The target was an HMA domain-containing protein from a Deltaproteobacteria bacterium.

Target sequence: MPRYLHGSRRNMRPIAIVPRPGHDIGIELHDAATCLRNAGIDAHNAASGRAFALIWVDDENVLNAVETLRIAGFQATALTETDVPH

Starting minibinder: SPMTKAEREQARRELIFQVLQVLSRAMTRLHERGRLTKENLQRVIRRVYEQIQADPGQATLITEDDIREYVIVLLQYFIPVKGVDFDLAELQ

This is the structural model for those sequences.
Amino acid sequence: MPRYLHGSRRNMRPIAIVPRPGHDIGIELHDAATCLRNAGIDAHNAASGRAFALIWVDDENVLNAVETLRIAGFQATALTETDVPH
Amino acid sequence: SPMTKAEREQARRELIFQVLQVLSRAMTRLHERGRLTKENLQRVIRRVYEQIQADPGQATLITEDDIREYVIVLLQYFIPVKGVDFDLAELQ
């Protein structure tokens, strides 16, 4: 799997996903990626550790992707260098 | 009052997110300043762990080894390591 620079020139951002109770991290990641695909949100890369997973989406889709995942019941948040909204 | 198992698990998940955001920001700032070193990463891990330990409601939810593992994952997949000459085994 390619390793990406934070804030690469592809304008992609990682969304962190922590497994729901009793869920395997690998299945959780697969199901979250499927959820985004079914919503028409491209996921470009993914990775996992033992306690969380990362999915990269286009910067313009980050808020929509997080909201979509949360509505579906996933525990998700965007990882970012800044949280300034305006 | 004691938390249920479900409440404890939810508190842990929320703490993991907070730790990941703090780590990501701290590591990105170190990288931008050319200071993404083993020593500075160990200091970040220790500082985050000590903050968790200072809050009795969080103290047993995440270990220092967990935080170290999160840093290793972030280094491999999220934070660029160009210009840093150490391998991940040195962090442990």

All structures, and all verdicts on whether binding rose, fell or held, were computed rather than measured.

## Trial 1: Positions 9 and 73

The binder mutations p.Glu9Leu and p.Val73Leu replaced a helix 1 glutamate grazing target Pro21 and a helix 3 valine resting on target Phe52. The design came out far behind the start in the prediction. Leu73 added target Ser48, but the binder shifted and its Tyr70 left target Ala51, possibly because leucine needed more room.

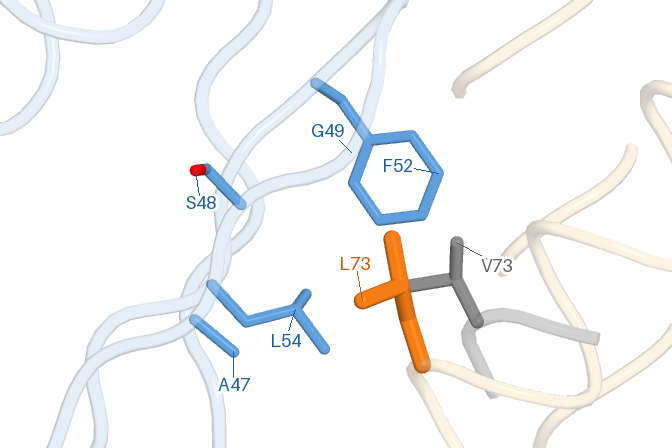
Binder p.Val73Leu (old side chain gray, new orange) beside target Ser48 and Phe52 (blue). Only one of the repeated predictions is pictured each time, with dashes for its possible hydrogen bonds; a bond that most other predictions lack is treated as absent in the text.

## Trial 2: Positions 17 and 20

In helix 1, p.Phe17Tyr altered a ring lying across target Ala16, Val18 and Gln75 through Thr77, while p.Leu20Tyr replaced a contact with target Phe52. The predicted loss was large. The binder could not be placed reliably; perhaps these largely nonpolar sites could not accommodate extra bulk or hydroxyls.

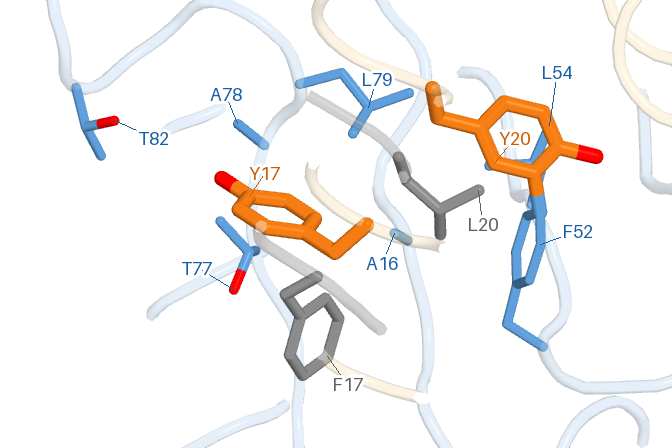
Binder p.Phe17Tyr and p.Leu20Tyr with target Ala16, Phe52 and Thr77.

## Trial 3: Positions 17 and 52

The mutation p.Phe17Leu removed that same ring from the target's strands, alongside p.Ile52Val at a noncontacting helix 2 position. Predicted affinity was higher, and this design became the incumbent. Leu17 kept the ring's partners except target Ala76, and the binder shifted, bringing its Gln21 against target Thr77. A smaller hydrophobe plausibly seated better, though neither mutation was tested alone.

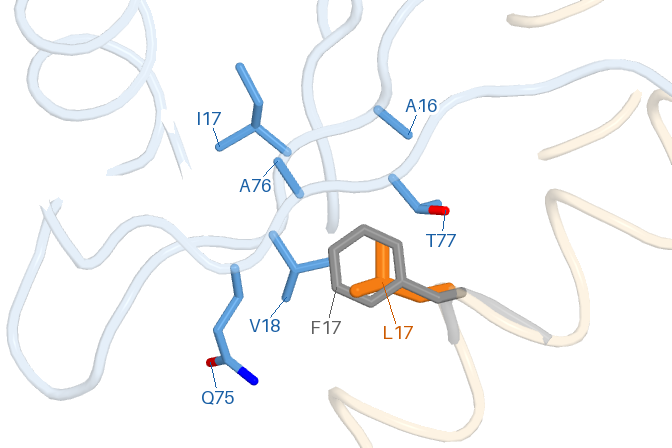
Binder p.Phe17Leu with target Ala16, Val18, Gln75 and Thr77.

## Trial 4: Positions 28 and 80

Next came p.Thr28Ser, where helix 1 brushed target Thr80 and Glu81, and p.Pro80Glu, at a helix 3 proline with no stable partner. The predicted gain was large, and both were carried forward. Binder Glu80 hydrogen-bonded to target Asn45 and lay against Trp56, while the repositioned helix gained target Ala47 and Arg13. Removing proline, which disrupts helical hydrogen bonding, may have helped this segment settle.

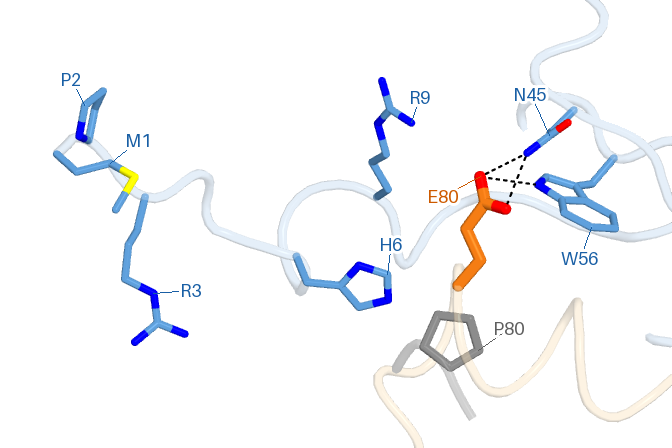
Binder p.Pro80Glu with target Asn45 and Trp56.

## Trial 5: Positions 80 and 81

In helix 3, p.Glu80Ser shortened the new partner of target Asn45 and Trp56, and p.Val81Phe enlarged a residue touching target Arg10, Met12 and Trp56. This was a poorer predicted binder than the incumbent. Ser80 made no lasting contact and Phe81 lost target Arg10, so either could have been responsible.

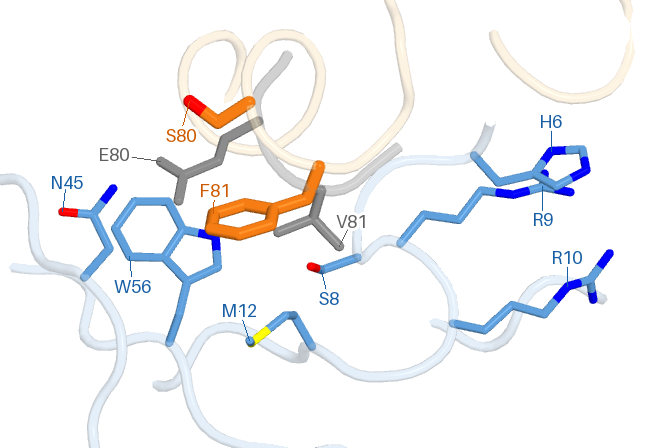
Binder p.Glu80Ser and p.Val81Phe with target Met12, Asn45 and Trp56.

## Trial 6: Positions 70 and 80

Here p.Tyr70Phe took the hydroxyl from a helix 3 ring on target Phe52, and p.Glu80Ala removed the carboxylate bonded to target Asn45. Predicted affinity was essentially unchanged. Phe70 added target Ala51, while Ala80 retained only target Trp56. The hydrogen bond thus seemed dispensable, unless Phe70 compensated.

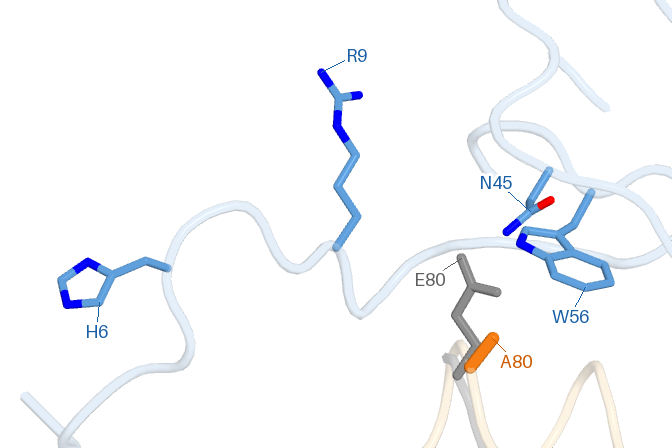
Binder p.Glu80Ala with target Asn45 and Trp56.

## Trial 7: Position 24

Alone, p.Ser24Met lengthened a helix 1 residue touching target Leu79. It came out level in the prediction. Met24 reached target Glu81, but binder Gln21 lost its hydrogen bond to the target's Ala78 backbone, perhaps an even trade.

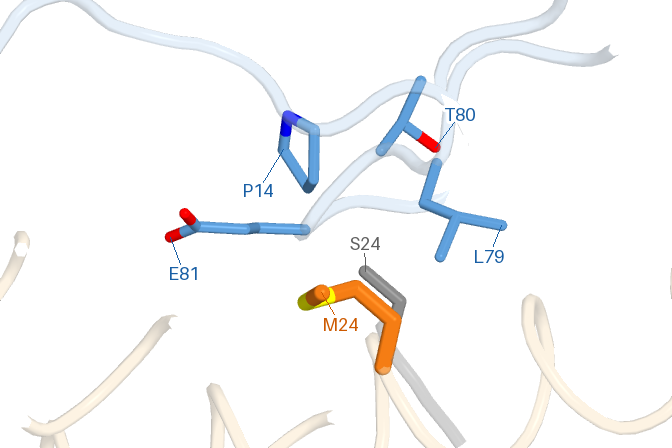
Binder p.Ser24Met with target Leu79 and Glu81.

## Trial 8: Positions 13 and 80

In helix 1, p.Arg13Tyr replaced an arginine touching target Val18 and Pro21 and bonded to Gln75; p.Glu80Asp shortened the acid facing target Asn45 and Trp56. The predicted effect was neutral. Tyr13 exchanged target Gln75 for Arg20, and Asp80 kept both partners while forming a salt bridge with target Arg9. Contacts lost by binder Ile16, Leu17 and Tyr77 may have offset this.

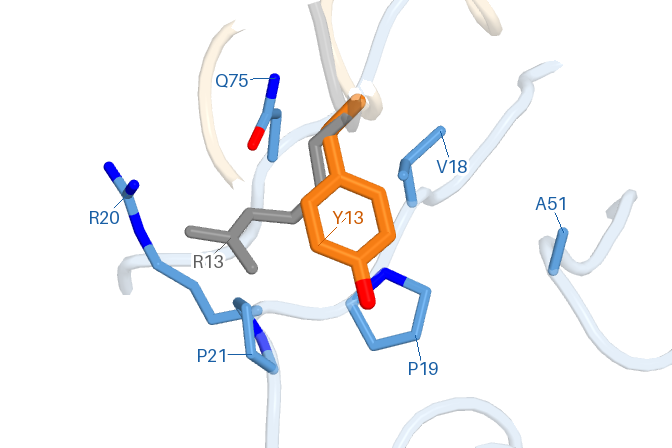
Binder p.Arg13Tyr with target Val18, Arg20 and Pro21.

## Trial 9: Positions 69 and 73

Helix 3 received p.Glu69Tyr and p.Val73Tyr. The glutamate had hydrogen-bonded to the target's Arg50 backbone, and the valine had nestled among target Ala47, Ser48, Phe52 and Leu54. Predicted affinity was much lower. Tyr69 found no steady partner, and Tyr73 traded target Ala47 and Leu54 for Gly49, suggesting that the ring did not fit valine's niche.

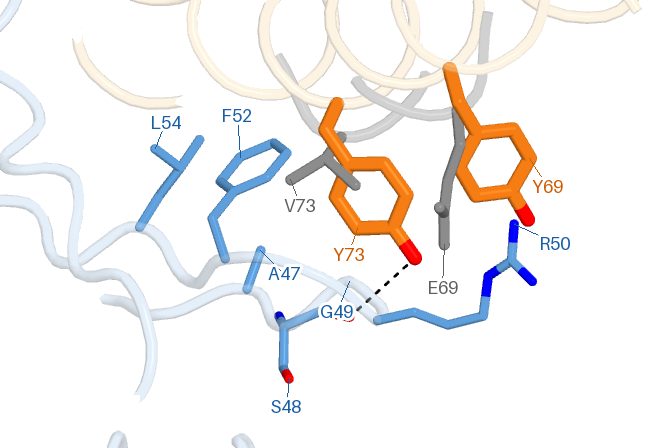
Binder p.Glu69Tyr and p.Val73Tyr with target Arg50, Phe52 and Leu54.

## Trial 10: Positions 24 and 81

The mutation p.Ser24Asn, beside target Leu79, accompanied p.Val81Tyr, beside target Arg10, Met12 and Trp56. There was no clear predicted gain or loss. Asn24 bonded to the target's Thr80 backbone and Tyr81 swapped target Arg10 for Asn45, but binder Glu80 slipped off target Trp56, possibly cancelling any benefit.

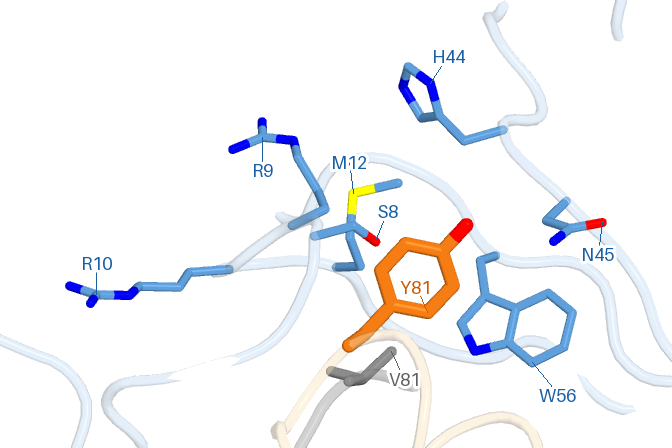
Binder p.Val81Tyr with target Met12, Asn45 and Trp56.

## Trial 11: Position 13

With p.Arg13Val, the binder gave up the long side chain that hydrogen-bonded to target Gln75. Predicted affinity held steady. Val13 still touched target Val18, Pro21 and Gln75, implying that nonpolar contact sufficed here.

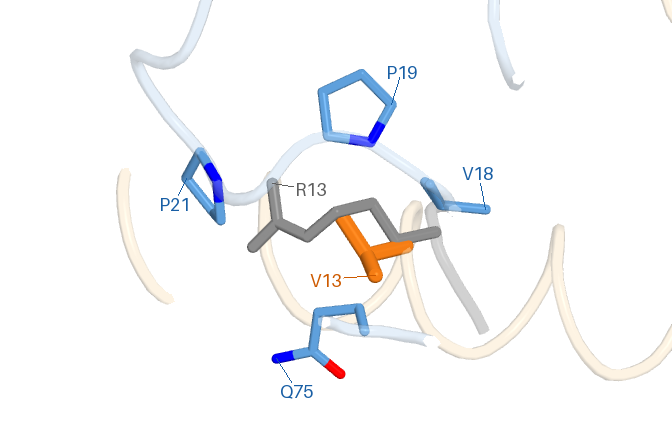
Binder p.Arg13Val with target Val18, Pro21 and Gln75.

## Trial 12: Position 77

In helix 3, p.Tyr77Ile replaced a tyrosine that bonded to the target's Met12 backbone and lay against its Arg13, Pro14 and Trp56. The result was a far poorer predicted binder. Ile77 touched target Pro14, Leu54 and Trp56 but made no hydrogen bond. Hydrophobicity alone apparently could not replace the ring's reach and hydroxyl.

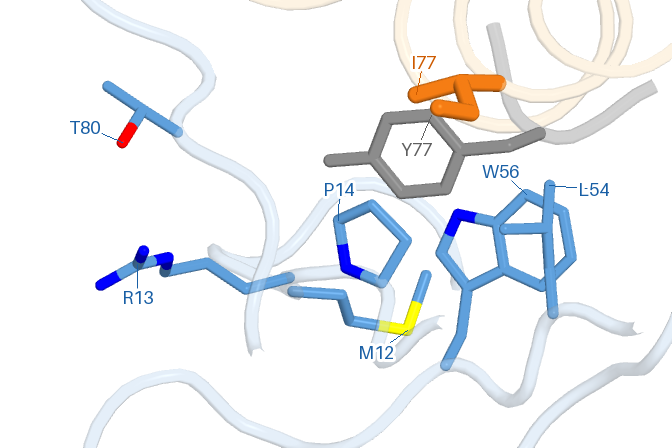
Binder p.Tyr77Ile with target Met12, Pro14 and Trp56.

## Trial 13: Positions 46 and 69

The mutation p.Arg46Lys changed a noncontacting helix 2 residue, and p.Glu69Asp shortened the partner of target Arg50. The design tied with the incumbent in the prediction. Asp69 preserved the backbone hydrogen bond and, like binder Asp65, formed a salt bridge with that arginine. Either acid seemed adequate.

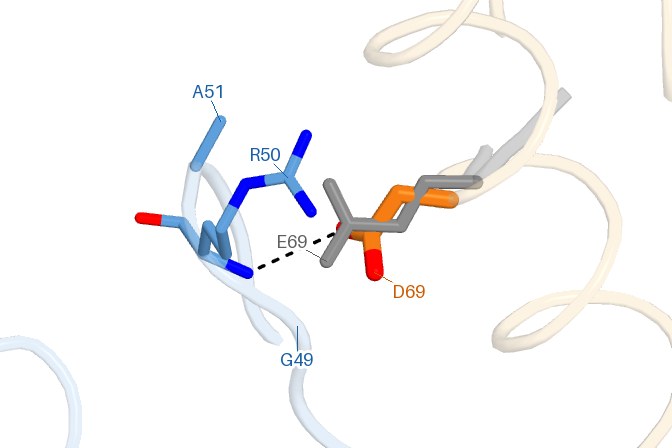
Binder p.Glu69Asp with target Arg50.

## Trial 14: Positions 16 and 21

In helix 1, p.Ile16Phe enlarged a residue touching target Val18 and Phe52, while p.Gln21Leu removed an amide bonded to the target's Ala78 backbone. The predicted effect was negative. Leu21 only skimmed the target; Phe16 added target Ala51, but binder Arg13 and Leu17 both left target Val18. Crowding or the missing bond could explain it.

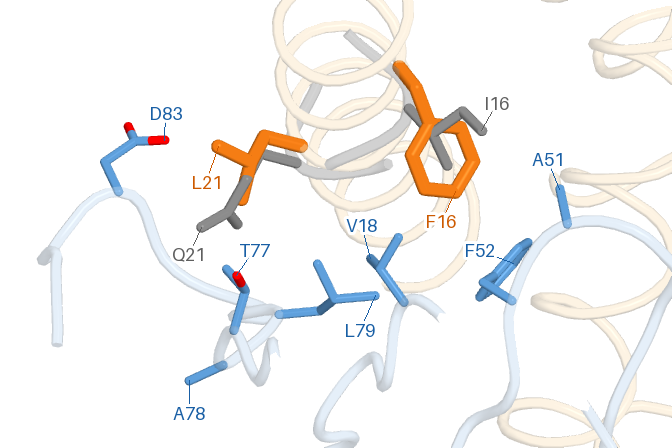
Binder p.Ile16Phe and p.Gln21Leu with target Val18, Phe52 and Ala78.

## Trial 15: Position 20

The single mutation p.Leu20Trp replaced the helix 1 leucine against target Phe52 and Leu79. A large predicted loss followed. Trp20 kept both partners and added target Ala16 and Leu54, so its contacts did not explain the result. Together with the earlier tyrosine, it suggested a size limit.

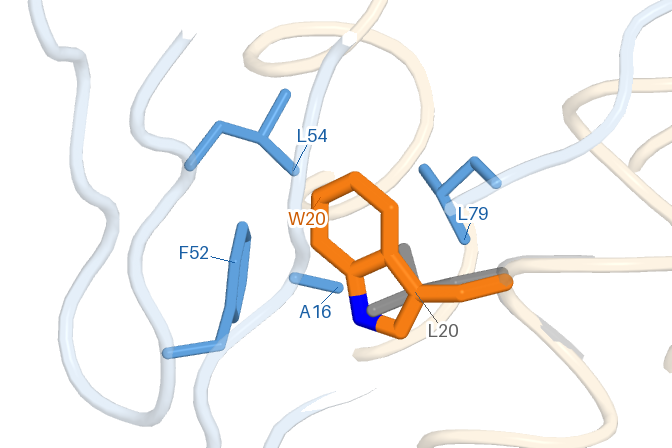
Binder p.Leu20Trp with target Ala16, Phe52, Leu54 and Leu79.

## Trial 16: Position 24

With p.Ser24Tyr, a ring replaced the serine touching target Leu79. The design came out ahead in the prediction and became the incumbent. Tyr24 spanned target Pro14, Leu79, Thr80 and Glu81, hydrogen-bonding to the last, while binder Arg25 bonded to target Thr80. Bridging the target's Pro14 strand and this loop, which neither methionine nor asparagine had done, probably helped.

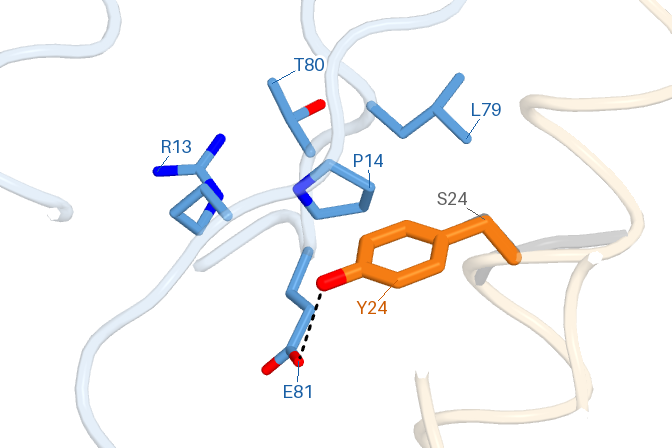
Binder p.Ser24Tyr with target Pro14, Leu79, Thr80 and Glu81.

## Trial 17: Positions 24 and 69

The mutation p.Tyr24Gly removed that bridging ring, and p.Glu69Phe replaced the acid paired with target Arg50. Predicted affinity was far lower. Gly24 merely grazed target Thr80, Phe69 scarcely met target Arg50, and binder Gln21 and Arg25 lost their bonds to target Thr80. Both mutations probably contributed.

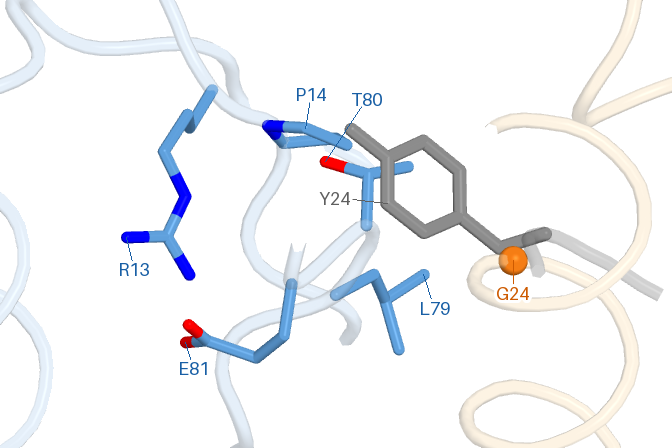
Binder p.Tyr24Gly with target Pro14, Thr80 and Glu81.

## What the predictions favored

The best design came from trial 16 and carried p.Phe17Leu, p.Ser24Tyr, p.Thr28Ser, p.Ile52Val and p.Pro80Glu. It was a far better predicted binder than the start, with a confidently modelled interface.

Final sequence: SPMTKAEREQARRELILQVLQVLYRAMSRLHERGRLTKENLQRVIRRVYEQVQADPGQATLITEDDIREYVIVLLQYFIEVKGVDFDLAELQ

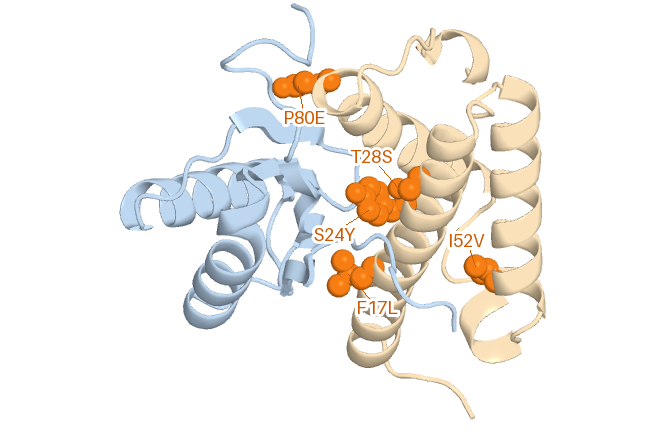
The final complex, with the target pale blue, the binder pale orange and the mutated side chains as orange spheres.

Binder helices 1 and 3 carried the interface. On helix 1, the predictions favored medium aliphatic side chains at 16, 17 and 20 over target Ala16, Val18 and Phe52, with glutamine at 21 and tyrosine at 24 engaging the target's Leu79 to Glu81 loop. On helix 3, they favored an acid at 69 for target Arg50, compact valine at 73, and tyrosine at 77 reaching the target's Met12 backbone. Binder position 13 was permissive, and glutamate, aspartate and alanine all appeared in comparable designs at 80.

The predictions argued against tryptophan at 20 and isoleucine at 77. Less certainly, since the mutations came in pairs, they also disfavored larger residues at 73, aromatics at 69 and proline at 80.